Interviewer: The target is a DUF2917 domain-containing protein from the Telluria group.

Target sequence: MLRHWPRAQLEVGGRLTLEMAQESLPGKSTPGMALGLRPRESARLALDGALRVRCVAGILWIVGADCEDRILQAGQAALLSKHGLHHLSSLNRDAPVTFELRLEPA

Starting minibinder: MIRTKTTKETVTVKGVEFDVERVEVTTDDATILSLIVIDVATGLKSFVRFTIPNDNEEREEDKADVRANKDFFIESLA

Backbone model:
């Protein structure tokens, strides 16, 4: 059985930093978090592993290591699978966006 | 000055039993809110930590949101 330690670190403006990680076992549920960005706020995501991002409300704009741009409307999801840095923001800079993050199994 | 509050409990979600440790550390610079969750049957460990700087003008709202989001974290594992 292989053990993997996927992790994600998210810096949301200057107001908070999130880090989540899990010892990964095949077939087990992985952790998730719900988050939001305020108007004109952005976040930097440092990813070691894979992360599923689902937009809940607003329009989420993702620019990062393995994609040029991804634009997610409410209900849409994307898999971020490249190690590295991703930038998240509300496409409409005057409106908030909310989204959910879930670590993916190794 | 550093203040630490730790609570430990066992919870069951969707028939899955978890040992949960909640740690809240208050420092001169930030509040650090951590959750360590262990699946009792497998020993699998999961961890989330939020750091909220003291100069965050809306820090009390953000702390409240983080505390509520910890339940979401545990449920996501079940």
């Amino acid at each position: 059985m292989l053990r993997h330690w996927p992790r994600a670190q998210l810096e949301v403006g200057g107001r908070l930093t999130l880090e989540m990680a899990q010892e990964s076992l095949p077939g087990k549920s992985t952790p998730g978090m719900a988050l939001g960005l305020r108007p004109r706020e952005s976040a930097r995501l440092a990813l070691d592993g894979a992360l599923r991002v689902r937009c809940v409300a607003g329009i989420l704009w993702i620019v990062g290591a393995d994609c040029e741009d991804r634009i997610l409307q409410a209900g849409q999801a994307a898999l971020l699978s490249k190690h590295g840095l991703h930038h998240l923001s509300s496409l409409n800079r005057d409106a908030p966006v909310t989204f959910e993050l879930r670590l993916e199994p190794a | 000055m550093i203040r630490t509050k730790t609570t430990k409990e066992t919870v069951t979600v969707k028939g899955v039993e978890f040992d949960v440790e909640r740690v809240e550390v208050t420092t001169d610079d930030a509040t650090i809110l951590s959750l360590i969750v262990i699946d009792v049957a497998t020993g699998l460990k999961s961890f989330v930590r939020f750091t909220i700087p003291n100069d965050n003008e809306e820090r009390e709202e953000d702390k409240a949101d983080v505390r509520a989001n910890k339940d979401f974290f545990i449920e996501s594992l079940a």

Designer: Every structure and effect on binding here is computed by a predictive model, not measured.

Interviewer: What does the first trial, Val48His/Asn69Ser, do to the binder?

Designer: It becomes a far poorer predicted binder. In the parent, Val48 sits against the target's Leu18, Met20 and Met33, while Asn69 hydrogen-bonds to target Ala34's backbone. Polar histidine may suit that greasy patch badly, but the mutant cannot be placed reliably.

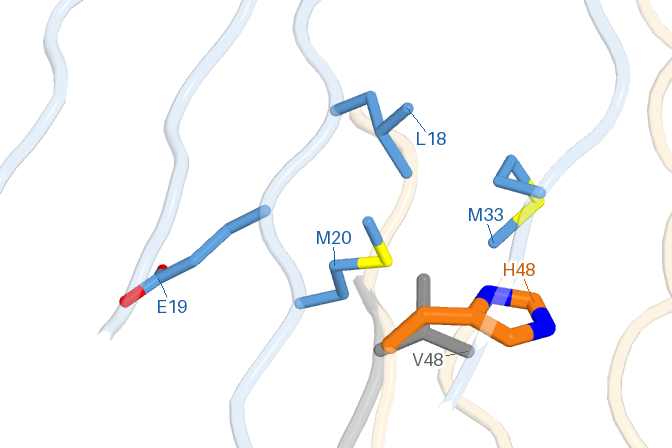
Val48His, with the old side chain gray, the new orange, and target Leu18, Met20 and Met33 blue. In every panel, a dashed line is a polar contact in that particular model; the text counts only contacts that most of the models share.

Interviewer: And Leu44Glu/Phe47Val/Val48Leu?

Designer: Binding is less likely, by the model. All three lie on the binder's fourth strand, which pairs with the target. Glu44 hydrogen-bonds to target Gln22 and Ser29 but leaves Leu25 and Lys28, Val47 loses target Glu19, and Leu48 only grazes the hydrophobic patch. Looser packing may outweigh the new bonds.

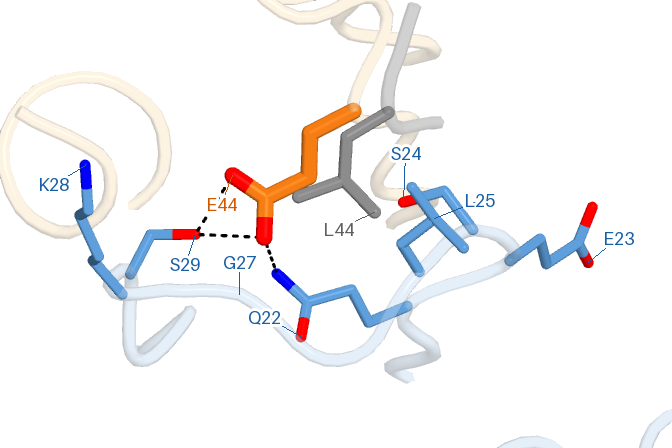
Leu44Glu near target Gln22, Lys28 and Ser29.

Interviewer: What about Leu44Glu/Glu58Asp?

Designer: Predicted binding is about unchanged. The shorter Asp58 keeps its loop's salt bridge to target Arg38. Binder Asp39 and Thr42 lose target Lys28, so those contacts seem dispensable.

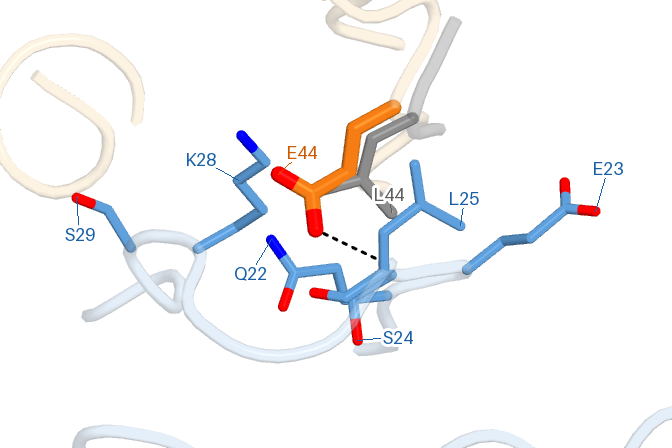
Leu44Glu beside target Gln22, Ser24 and Lys28.

Interviewer: How does Glu58Tyr/Asn69Leu fare?

Designer: It is a poorer predicted binder. Tyr58 touches target Arg38 without pairing charges, and Leu69, on the binder's helix, touches target Met33 and Ala34 without the hydrogen bond. Packing apparently fails to replace those polar interactions.

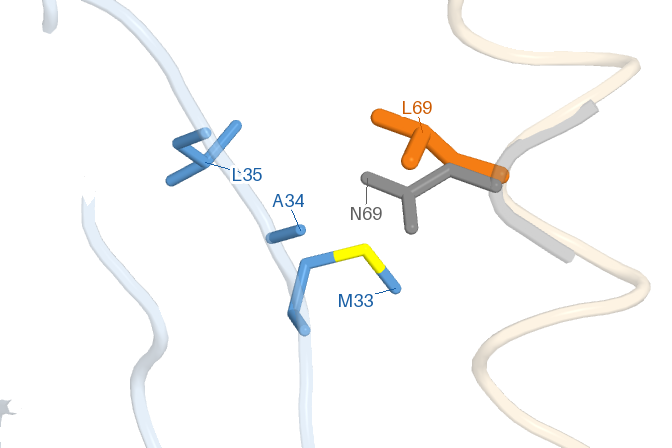
Asn69Leu with target Met33 and Ala34.

Interviewer: And Leu44Gln/Phe50Arg?

Designer: The model finds it about as likely to bind as the parent. Gln44 retains most of leucine's packing and hydrogen-bonds to target Gln22 and the Glu23 backbone. Arg50 trades target Met33 for Leu16 and keeps Leu18, suggesting that a ring is unnecessary there.

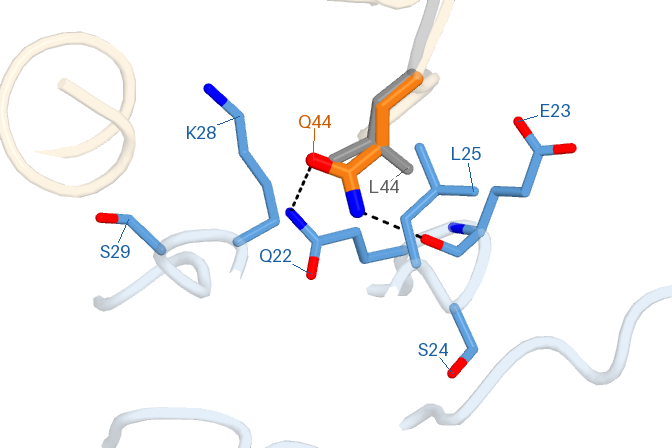
Leu44Gln among target Gln22, Glu23, Leu25 and Lys28.

Interviewer: What happens with Phe50Leu/Asn56Gln/Asp62Lys?

Designer: That design is far less likely to bind, by the model, and has no dependable placement. The parent's Asp62 bridges target Arg15 and Arg38, so lysine there plausibly brings repulsion, though this trial doesn't isolate it.

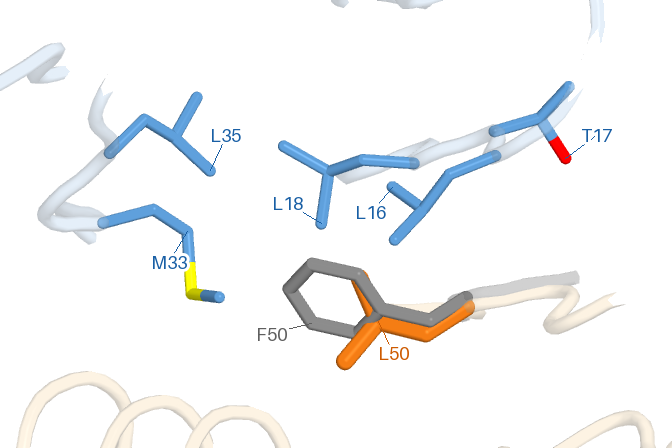
Phe50Leu with target Leu16, Leu18 and Met33.

Interviewer: And Lys45Arg/Glu58Leu/Asn69Gly?

Designer: The result is a poorer predicted binder. Arg45 preserves the backbone bond to target Glu23, but Leu58 hardly reaches target Arg38, and Gly69 has no side chain to bond with target Ala34. Those losses seem the likelier cause.

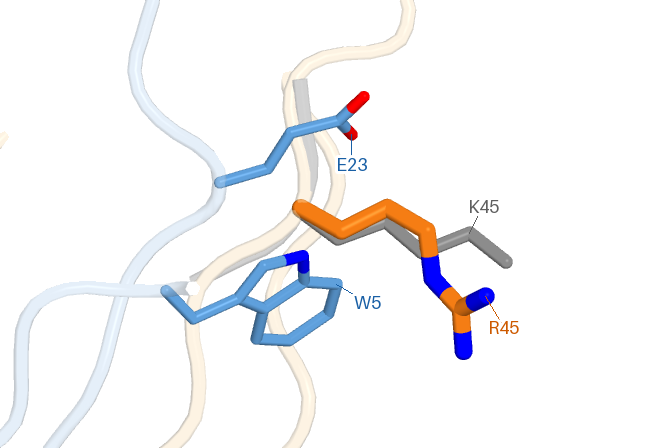
Lys45Arg near target Trp5 and Glu23.

Interviewer: What comes of Phe47His/Val48Thr/Ile52Glu?

Designer: A far poorer predicted binder. His47 keeps its backbone pairing but stops resting on target Glu19. Thr48 bonds to that residue's backbone while losing target Leu18 and Met33, and Glu52 stays peripheral. The strand has probably become too polar for this surface.

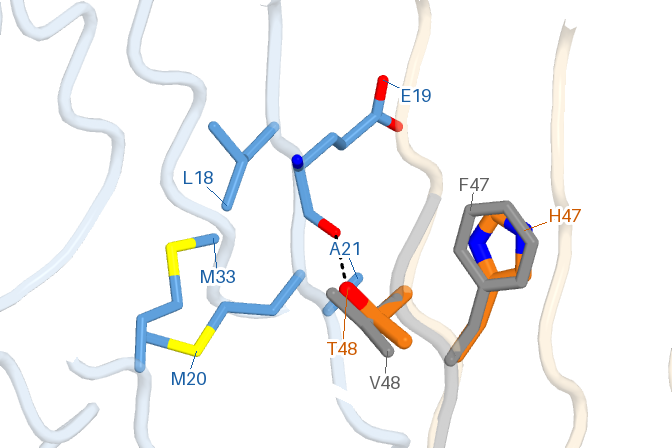
Phe47His/Val48Thr opposite target Leu18, Glu19, Met20 and Met33.

Interviewer: How about Phe47Ile/Val48Leu?

Designer: By the model, it is less likely to bind. Ile47 exchanges target Glu19 for Trp5. Leu48 keeps only Met33 of the target's patch, and binder Phe73 loses that methionine. Hydrophobic character alone seems insufficient without a good fit.

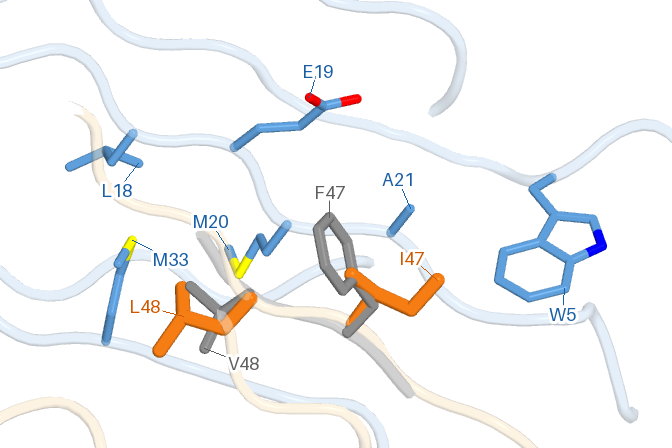
Phe47Ile/Val48Leu with target Trp5, Leu18, Met20 and Met33.

Interviewer: And Phe47Ile/Phe50Val/Phe72Tyr?

Designer: This is a better predicted binder and becomes the parent. Ile47 again meets target Trp5, and Val50 covers target Leu16 and Leu18 instead of Leu18 and Met33. On the helix, Tyr72 keeps the ring's packing and adds a hydrogen bond to target Glu100, a natural partner for its hydroxyl. No single mutation can take the credit.

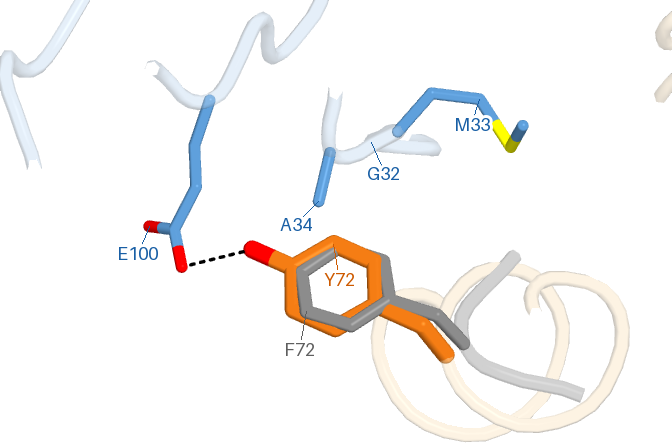
Phe72Tyr beside target Gly32, Met33 and Glu100.

Interviewer: What does Thr42Ile/Glu58Thr do?

Designer: It leaves predicted binding much the same, so the parent stays. Ile42 lies against target Lys28 as threonine does. Thr58 replaces the salt bridge to target Arg38 with a hydrogen bond, which may be enough.

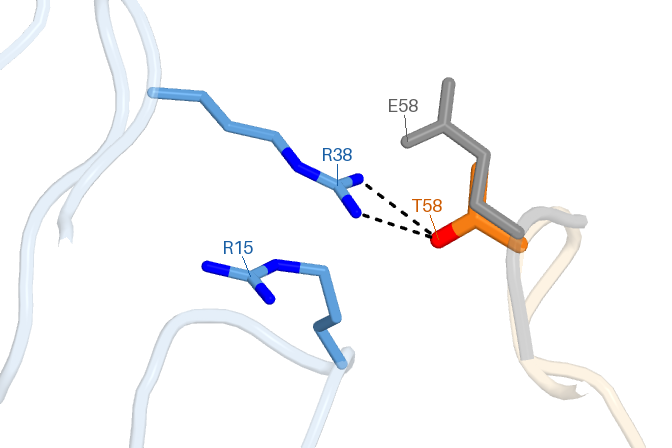
Glu58Thr near target Arg15 and Arg38.

Interviewer: And Pro53Glu/Asn56Tyr?

Designer: It is a comparable predicted binder and isn't kept. Glu53 gains a backbone bond to target Arg15, while Tyr56 loses asparagine's bond to that residue. Binder Glu61 takes over from Glu58 in bridging target Arg38. The exchanges may cancel out.

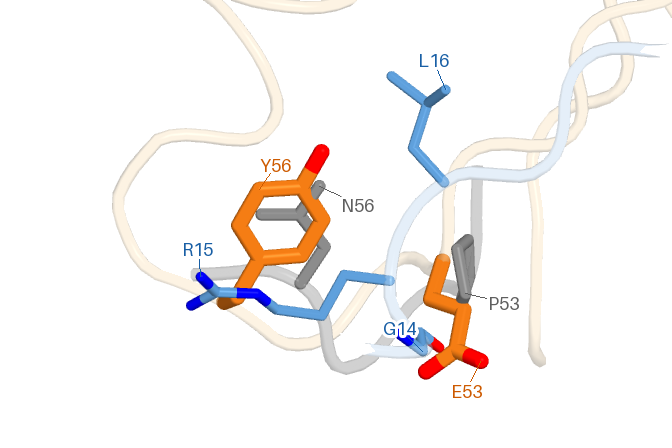
Pro53Glu/Asn56Tyr alongside target Gly14, Arg15 and Leu16.

Interviewer: What about Ile47Leu/Asn56Glu?

Designer: The model makes it less likely to bind. Leu47 loses target Trp5, and Glu56, despite its complementary charge, lets go of target Arg15. Binder Glu58 also parts from target Arg38, so several losses could contribute.

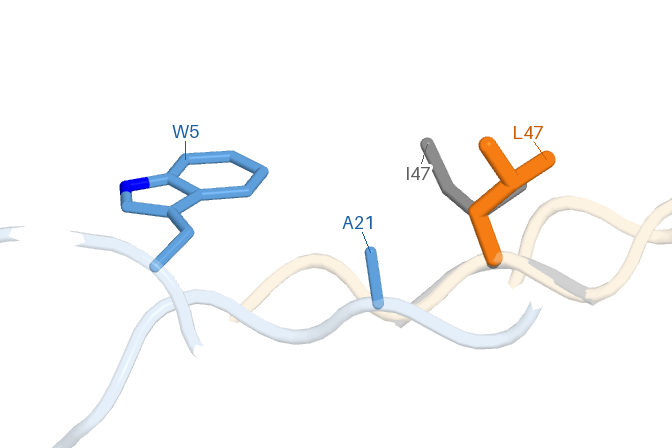
Ile47Leu with target Trp5 and Ala21.

Interviewer: How does Ser46Gln/Ile47Phe/Phe73His turn out?

Designer: It is a poorer predicted binder, although Phe47 touches more of the target. Gln46 loses serine's hydrogen bond to target Gln22. His73 bonds to target Gly32's backbone but gives up Met20 and Met33, which probably prefer a nonpolar ring.

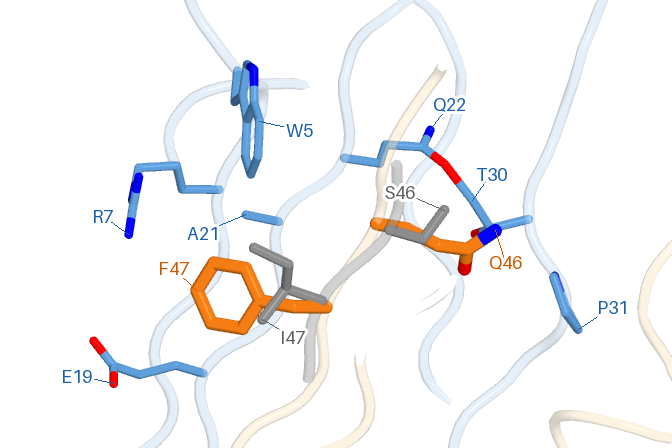
Ser46Gln/Ile47Phe near target Trp5, Glu19, Gln22 and Pro31.

Interviewer: And Leu44Gln/Val48Leu?

Designer: This one is more likely to bind, by the model, and becomes the parent. Gln44's amide adds hydrogen bonds to target Gln22 and the Glu23 backbone, while Leu48 keeps valine's contacts with target Leu18 and Met33. Both mutations appear in earlier trials that bring no gain, so context seems to matter. Perhaps the smaller Val50 now leaves room for leucine.

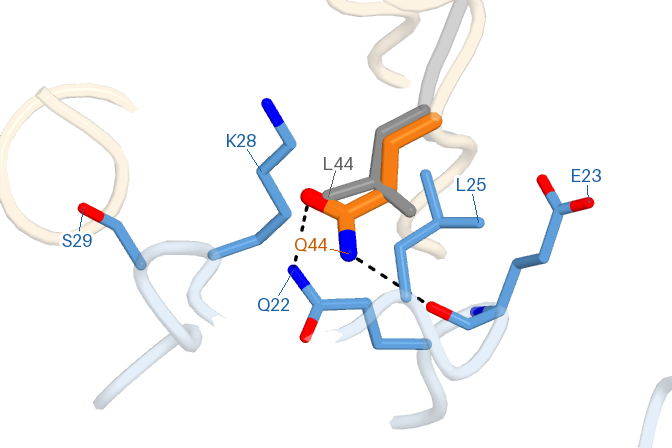
Leu44Gln beside target Gln22, Glu23, Leu25 and Lys28.

Interviewer: What happens with Ile52Leu/Leu77Ile/Ala78Tyr?

Designer: It makes a far poorer predicted binder. Leu52 gains target Leu16, but Ile77 loses the packing against target Thr30 and Pro31, and Tyr78 makes little contact. Binder Phe73 also leaves target Met20 and Met33, suggesting that the helix sits less snugly.

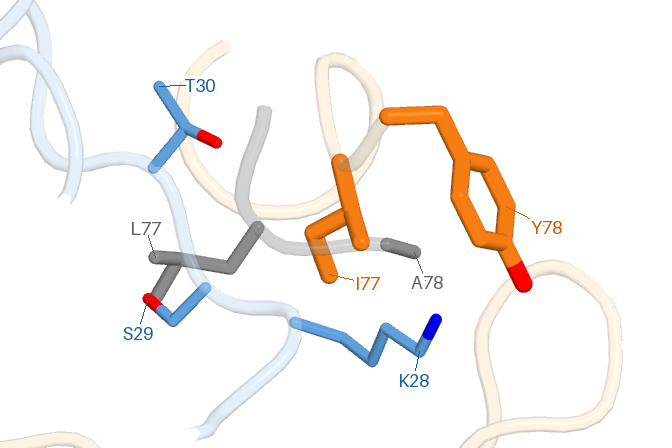
Leu77Ile/Ala78Tyr near target Lys28, Ser29 and Thr30, with the old binder overlaid on the new pose.

Interviewer: And Phe73Leu/Ala78Leu?

Designer: Binding is less likely, by the model. Leu73 keeps target Pro31 but loses Met20 and Met33, presumably lacking the ring's reach. Leu78's new backbone bond to target Ser29 apparently doesn't compensate.

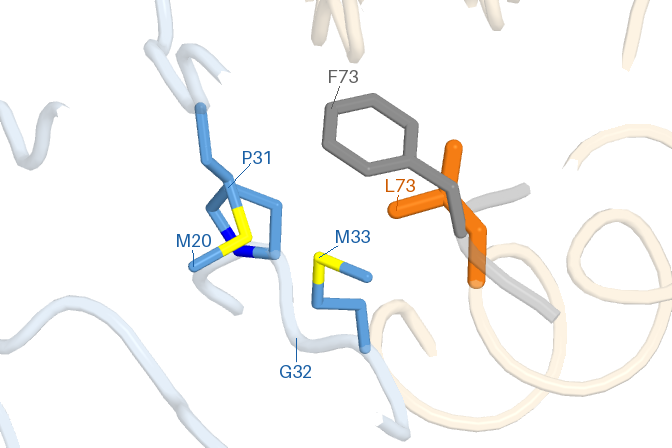
Phe73Leu with target Met20, Pro31 and Met33.

Interviewer: Which design is best overall?

Designer: The one carrying Leu44Gln/Phe47Ile/Val48Leu/Phe50Val/Phe72Tyr. It is a better predicted binder than the start, with a confidently modelled interface.

Final sequence: MIRTKTTKETVTVKGVEFDVERVEVTTDDATILSLIVIDVATGQKSILRVTIPNDNEEREEDKADVRANKDYFIESLA

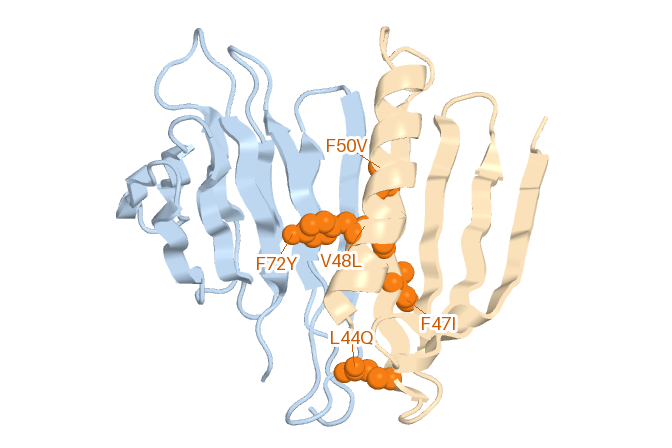
The whole final complex, target pale blue and binder pale orange, with changed side chains as orange spheres.

Interviewer: So what does this target want from a binder?

Designer: The predictions favor a strand whose positions 45, 47, 49 and 51 pair with the backbone of target Glu23, Ala21, Glu19 and Thr17. Along it, they favor glutamine at 44 for hydrogen bonding, isoleucine at 47 against target Trp5, and matched aliphatic side chains at 48 and 50 over target Leu16, Leu18 and Met33.

On the binder's helix, they favor Phe73 across target Met20 and Met33, Leu77 against target Thr30 and Pro31, and hydrogen bonds from Asn69 and Tyr72. Facing target Arg15 and Arg38, they favor an acid at 62, with an acid or small polar residue at 58.

They argue against polar residues at 48, a positive charge at 62, and replacing Asn69, Phe73 or Leu77. Since every trial combines mutations, these preferences for individual positions remain inferences.